Substitutions in a nanobody against a Kandleria flavodoxin domain-containing protein

The target is a flavodoxin domain-containing protein from Kandleria.

Target sequence: MNIAVVNLGKSHQIKTLADDMARQARTYMREAADFSSTEHADLLLVGFDTRFFNKKREREVFSFLSRLNREHINNVALFSVYSHSNKMMKHVVSYCQKQDLPLLRDLYSVQVSFSKELPPSVLQGGRVYVDDMVNIVNNYY

Starting nanobody, numbered sequentially along the chain like the target: QLQLVESGGGLVQAGGSMRLSCAASRNFFYYIMGWHRQAPGKQRELVAKIYFEDTDYADSVKGRFTISRDNTKNTVYLQMNSLKVEDTAVYYCAARTSDLRDPYWGQGTQVTVSS

Backbone model:
Amino acid sequence: MNIAVVNLGKSHQIKTLADDMARQARTYMREAADFSSTEHADLLLVGFDTRFFNKKREREVFSFLSRLNREHINNVALFSVYSHSNKMMKHVVSYCQKQDLPLLRDLYSVQVSFSKELPPSVLQGGRVYVDDMVNIVNNYY
Amino acid sequence: QLQLVESGGGLVQAGGSMRLSCAASRNFFYYIMGWHRQAPGKQRELVAKIYFEDTDYADSVKGRFTISRDNTKNTVYLQMNSLKVEDTAVYYCAARTSDLRDPYWGQGTQVTVSS
Repeated sequence: MNIAVVNLGKSHQIKTLADDMARQARTYMREAADFSSTEHADLLLVGFDTRFFNKKREREVFSFLSRLNREHINNVALFSVYSHSNKMMKHVVSYCQKQDLPLLRDLYSVQVSFSKELPPSVLQGGRVYVDDMVNIVNNYY
Repeated sequence: QLQLVESGGGLVQAGGSMRLSCAASRNFFYYIMGWHRQAPGKQRELVAKIYFEDTDYADSVKGRFTISRDNTKNTVYLQMNSLKVEDTAVYYCAARTSDLRDPYWGQGTQVTVSS
């Protein structure tokens, strides 16, 4: 199974979570510039962060997602951390649906404090989420 | 996907206790797990939820009901003490990965509290 983890967020918290999830999937955290639009993935995990709703940040996420299609990406899974509003995740899910991206149903979206380290339980949850998404992809095919 | 099966409901006298169980078909560690109830002629209402270490309860059940989980058994519990006739309802287990997604629902278990 070919698994990729792309982090679109900027906070220490999302970077820590994305790096730990990538290690669980036996790969490395990547940034948008490091992921080619023709690259194949059986599972692409895409992460981002938000404090308050921000149209500029949303457009950056949409710009990355607009490069994806079903010929190269078999499944997309979304994860995020937020502090005040999860509105951006709602908009990203809607965008994935409108673009007919192969978005997996279950999300990993956790409310956190951006002034503190991530709780170990949030990291553990991310590892279980990765394993669940891998299992779904294996059982689907 | 995720299947939920409730058990433990039945008939109980007012002032009594009852424990509901919800068995999940796989690991739910990162899920928001909840119990909801629906009395005849009323809308389904949230009773209790658990997410990681955090629990939350409806005002009408605080101090009487306790939600808990056993991750090794993939099971969520609702301990109901000091039961009242107004607690009579069908109780549903729910699991969701985010407030942005519809829950997976169990089929429900009837709780009837007699005076």

None of these binders has been made or assayed, so all structures and outcomes are computed predictions.

1. Problem: How does Y51R, in CDR2, affect the starting design? Solution: The variant ranks better and becomes the running best. Arg51 hydrogen bonds to the backbone of target Ser109, as Tyr51 does, while neighbouring binder Phe52 gains packing against target Val122. The more flexible arginine may let the loop settle closer without giving up that bond.

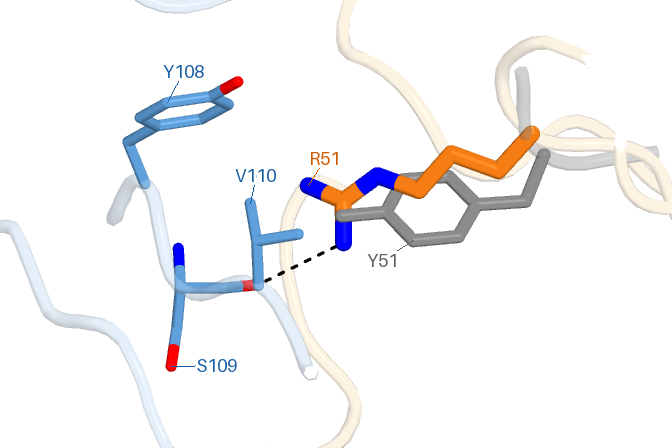
Y51R near target Tyr108, Ser109 and Val110, with the old side chain gray, the new one orange and target residues blue. These views use one predicted model apiece and draw its polar contacts as dashes; the text follows the consensus of the predictions, so the two can differ.

2. Problem: With Arg51 in place, what comes of R26N in CDR1 plus F52Y in CDR2? Solution: Predicted binding is essentially unchanged, and neither substitution is kept. Asn26 gives up the salt bridge to target Asp132, and binder Tyr31 loses its hydrogen bond to target Asp106. Tyr52 trades packing on target Tyr108 and Val110 for a hydrogen bond to Tyr108, which may offset the losses.

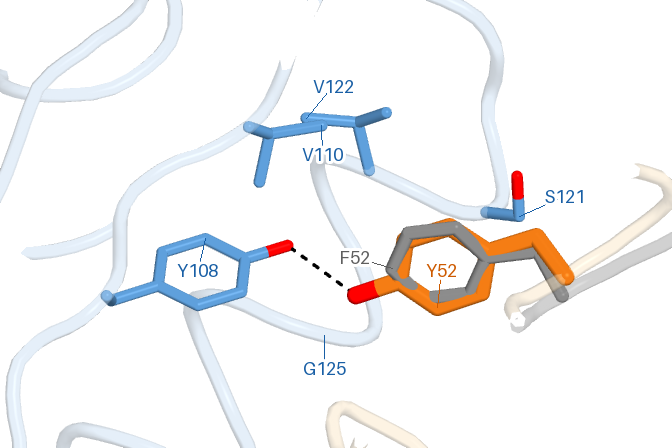
F52Y beside target Tyr108, Val110, Ser121 and Val122.

3. Problem: What happens when Y30R in CDR1 accompanies R51W in CDR2? Solution: This variant ranks far worse and cannot be placed reliably on the target. In the running best, Tyr30 lies against target Tyr108, Gly125, Val128, Tyr129 and Asp132, hydrogen bonding to the last, while Arg51 bonds to the backbone of target Ser109. Disturbing either site could be responsible.

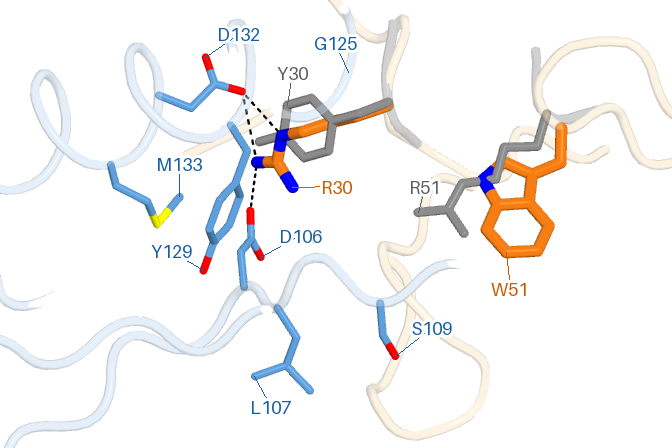
Y30R and R51W with target Asp106, Ser109, Tyr129 and Asp132.

4. Problem: How does the design respond to F29S in CDR1 with T97R in CDR3? Solution: Predicted binding is greatly reduced, and no dependable bound arrangement emerges. The pair removes the binder's Phe29 ring from target Ser121, Gln124 and Gly125, and replaces Thr97, which hydrogen bonds to the backbone of target Leu107. The two effects cannot be separated.

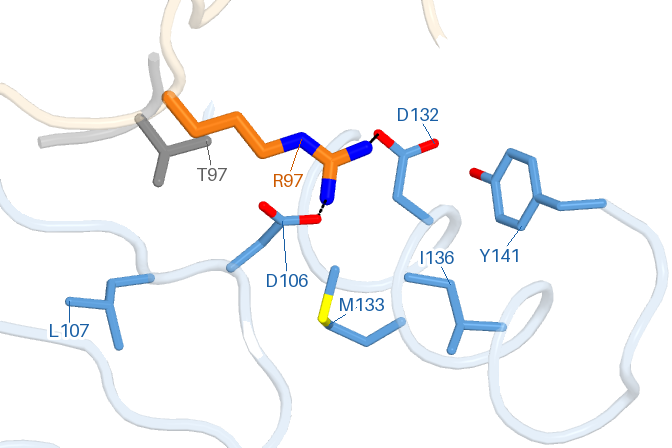
T97R with target Asp106, Leu107, Asp132 and Met133.

5. Problem: What does L100P do in CDR3? Solution: The modelled interface deteriorates sharply. Leu100 rests against target Met89, Lys90 and Leu107, whereas proline makes no lasting contact. Binder Arg101 also loses its hydrogen bond to the backbone of target Arg105. New contacts, including a salt bridge from binder Asp102 to that arginine, do not compensate. Proline probably both removes hydrophobic contact and reshapes the loop.

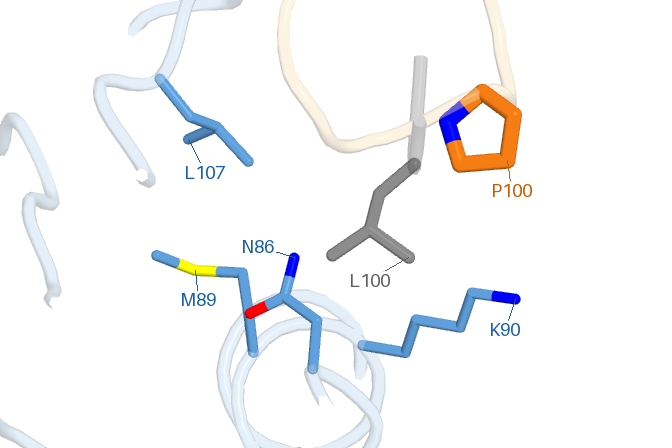
L100P near target Asn86, Met89, Lys90 and Leu107.

6. Problem: How does T97V, in CDR3, compare with the running best? Solution: It ranks worse. Valine still packs against target Asp106, but the hydrogen bond to the backbone of target Leu107 disappears, as does binder Leu100's contact with that residue. Because valine resembles threonine with a methyl in place of the hydroxyl, the result suggests that the hydroxyl matters.

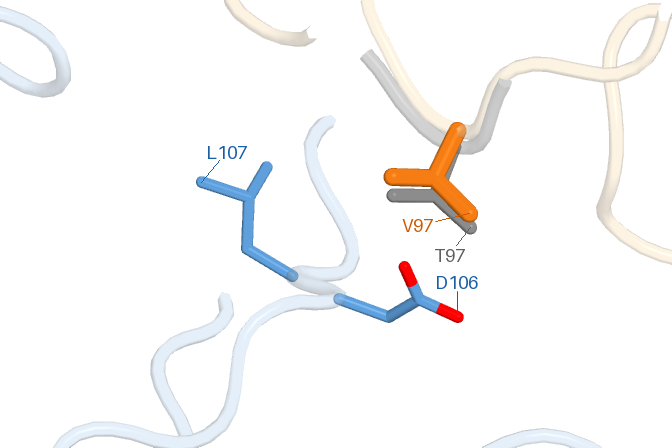
T97V beside target Asp106 and Leu107.

7. Problem: What follows from Y104N, at the end of CDR3? Solution: The ranking is about level, so the running best stands. Tyr104 hydrogen bonds to target Arg105 and Asp106, while Asn104 only grazes Arg105. Binder Tyr31 loses its bond to target Asp106 too. These polar contacts seem to add little, perhaps because water can replace them.

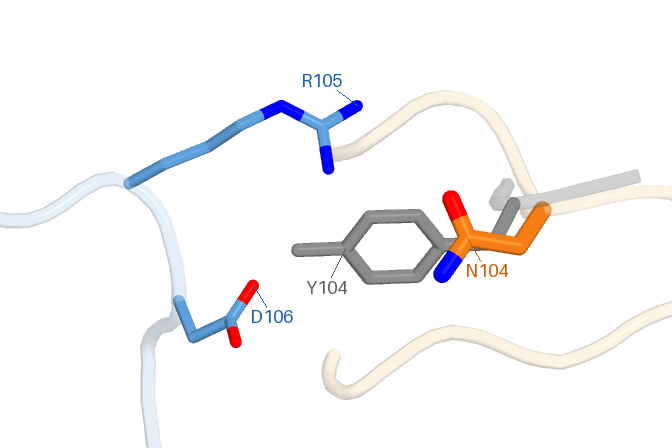
Y104N beside target Arg105 and Asp106.

8. Problem: Where does a variant with Y31N in CDR1 and Y104L in CDR3 rank? Solution: It ranks far worse. Neither new side chain holds a contact, so Tyr31's bond to target Asp106 and Tyr104's bonds to target Arg105 and Asp106 are gone. Variant 7 loses the same bonds harmlessly, so they do not explain the drop. A ring at binder position 31 may support the loop, or leucine may suit position 104 poorly.

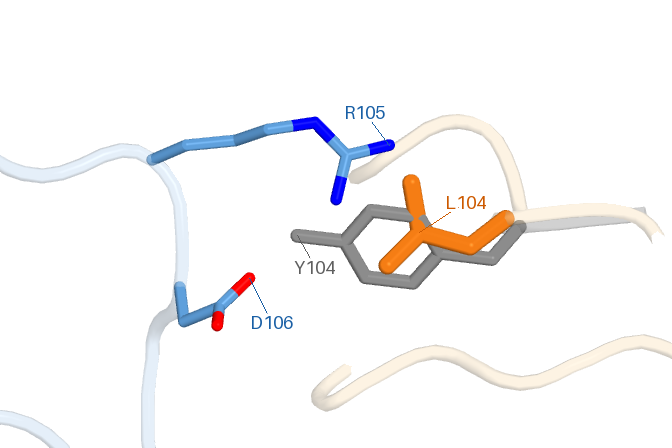
Y104L beside target Arg105 and Asp106.

9. Problem: What results from pairing Y30R in CDR1 with T97Y in CDR3? Solution: Predicted binding is reduced. Arg30 forms salt bridges with target Asp106 and Asp132 but leaves Gly125, and Tyr97 lacks threonine's bond to target Leu107. Binder Asn27, Tyr31 and Asp102 lose contacts as well. Complementing the target's acidic residues is not enough in this combination.

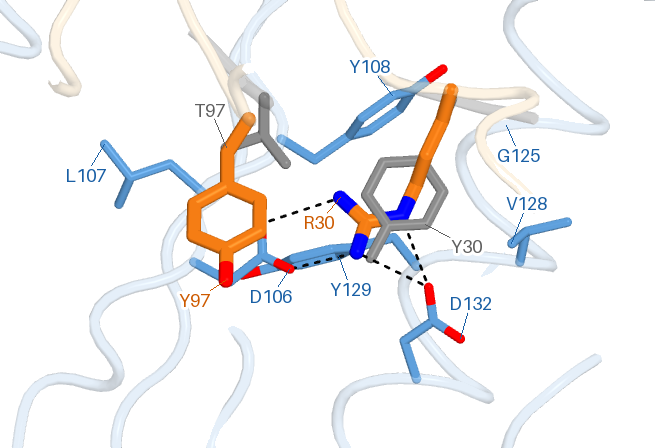
Y30R and T97Y among target Asp106, Leu107, Tyr108, Val128, Tyr129 and Asp132.

10. Problem: What is the effect of R51F in CDR2 together with T97I in CDR3? Solution: The variant ranks far worse, with its position on the target uncertain. Neither new side chain can hydrogen bond, whereas Arg51 and Thr97 bond to the target backbone at Ser109 and Leu107 respectively. Losing both polar anchors is a plausible cause.

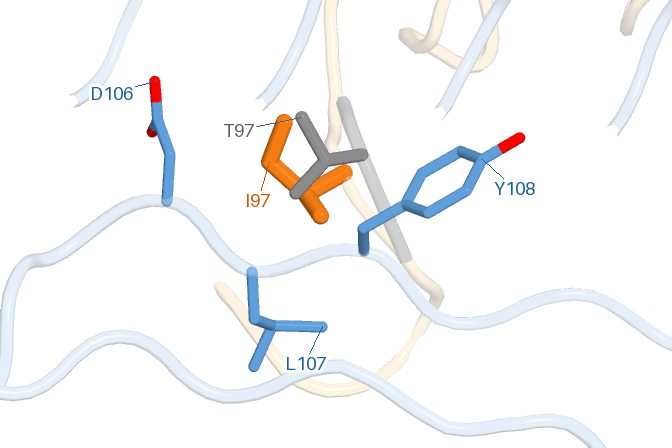
T97I near target Asp106, Leu107 and Tyr108.

11. Problem: How do N27F in CDR1 and D102Y in CDR3 fare together? Solution: The modelled interface deteriorates. Phe27 touches target Val128 just as asparagine does, and binder position 102 keeps its backbone hydrogen bond to target Arg105. The rings gain no new partners, and binder Leu100 loses contact with target Leu107, although so small a change may not explain the result.

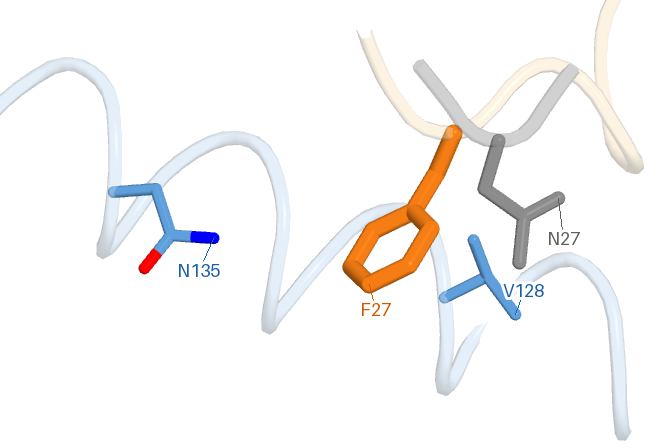
N27F near target Val128 and Asn135.

12. Problem: What happens with R26K and Y31F, both in CDR1? Solution: Predicted binding is improved, and both join Arg51 in the running best. Lys26 keeps the salt bridge to target Asp132 and now also packs against it. Phe31 cannot hydrogen bond to target Asp106 and only brushes the surface, so the tyrosine hydroxyl appears dispensable. A closer lysine fit may help, but neither substitution can be credited alone.

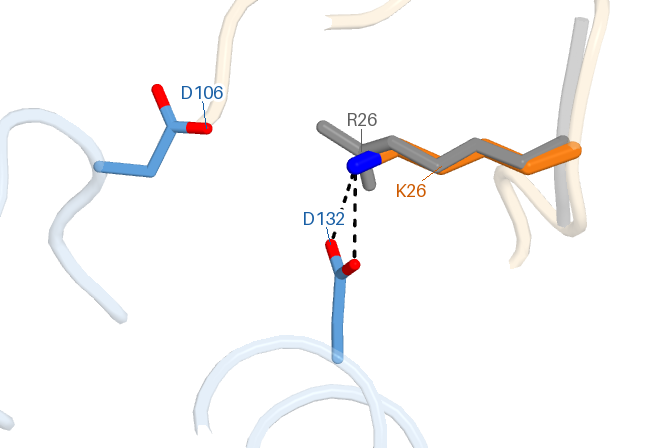
R26K beside target Asp106 and Asp132.

13. Problem: What does S98Y, in CDR3, do to this running best? Solution: Predicted binding stays about the same, and Ser98 is retained. Serine scarcely reaches the target, while tyrosine lies against target Asn86, Met89 and Leu107. Binder Phe31 and Phe52 gain packing, but binder Leu100 loses its contact with target Leu107. The new ring may partly displace existing packing.

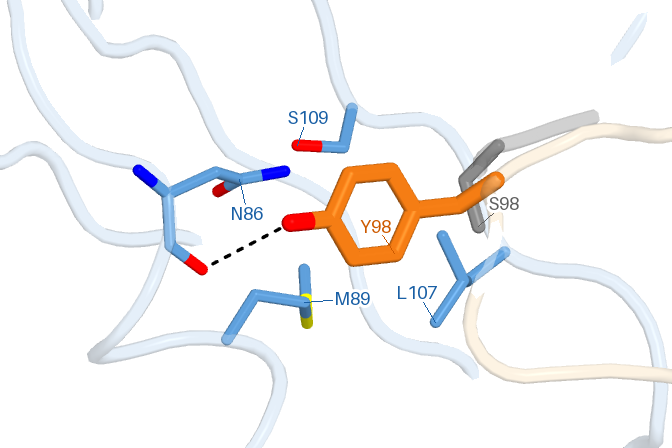
S98Y among target Asn86, Met89, Leu107 and Ser109.

14. Problem: How does K26R in CDR1 combine with R51F in CDR2? Solution: The modelled interface deteriorates greatly. Arg26 makes salt bridges to target Asp106 and Asp132, while Phe51 exchanges the bond to target Ser109 for packing on Val110. Since earlier running bests carry Arg26, the lost bond is the likelier cause, though this variant does not isolate it.

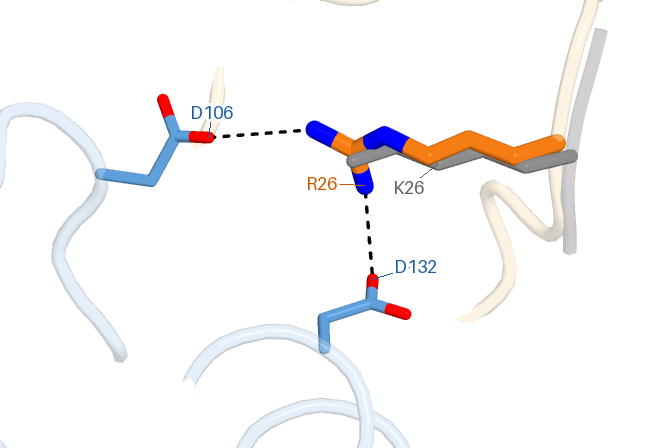
K26R beside target Asp106 and Asp132.

15. Problem: What is the outcome of T97M in CDR3? Solution: Predicted binding falls steeply. Methionine packs against target Leu107 but loses threonine's hydrogen bond to that backbone and its contact with target Asp106. As with valine, a hydrophobic side chain seems unable to replace the small polar one.

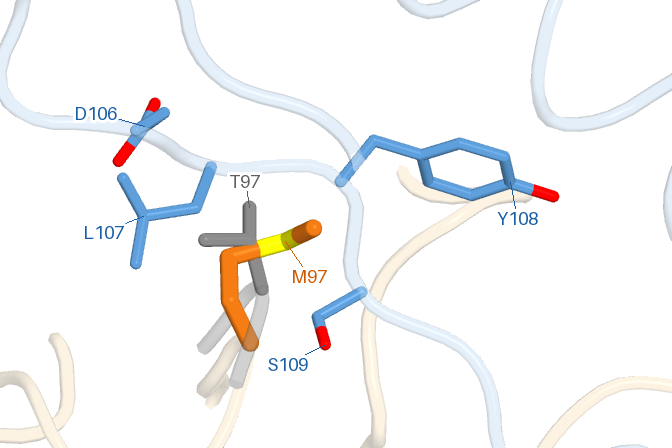
T97M near target Asp106, Leu107, Tyr108 and Ser109.

The overall best is variant 12, which carries R26K, Y31F and Y51R. It ranks far better than the starting design, and its interface is predicted with confidence.

Final sequence: QLQLVESGGGLVQAGGSMRLSCAASKNFFYFIMGWHRQAPGKQRELVAKIRFEDTDYADSVKGRFTISRDNTKNTVYLQMNSLKVEDTAVYYCAARTSDLRDPYWGQGTQVTVSS

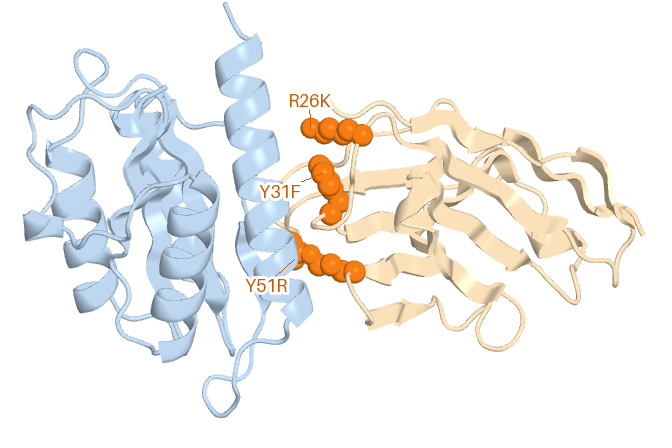
The final complex, with the target pale blue, the binder pale orange and the side chains changed by R26K, Y31F and Y51R as orange spheres.

Against this target, the predictions favor hydrogen bonds to the backbone from Arg105 to Ser109, supplied by binder Arg51, Thr97, Arg101 and Asp102. Binder position 97 prefers threonine, as every variant replacing it ranks worse. Position 51 does best with arginine, while phenylalanine and tryptophan, tried only in pairs, accompany large losses.

The predictions also favor leucine at binder position 100, against target Met89, Lys90 and Leu107. The best design keeps aromatic rings at binder positions 29, 30 and 52 along the target helix from Ser121 to Asp132, and combines Phe31 with a positive Lys26 facing target Asp132. Binder position 98 tolerates tyrosine and 104 tolerates asparagine, without predicted gain. The changes to avoid are proline at 100, the loss of hydrogen bonding at 51 or 97 and, less certainly, removing the rings at 29, 30 or 31.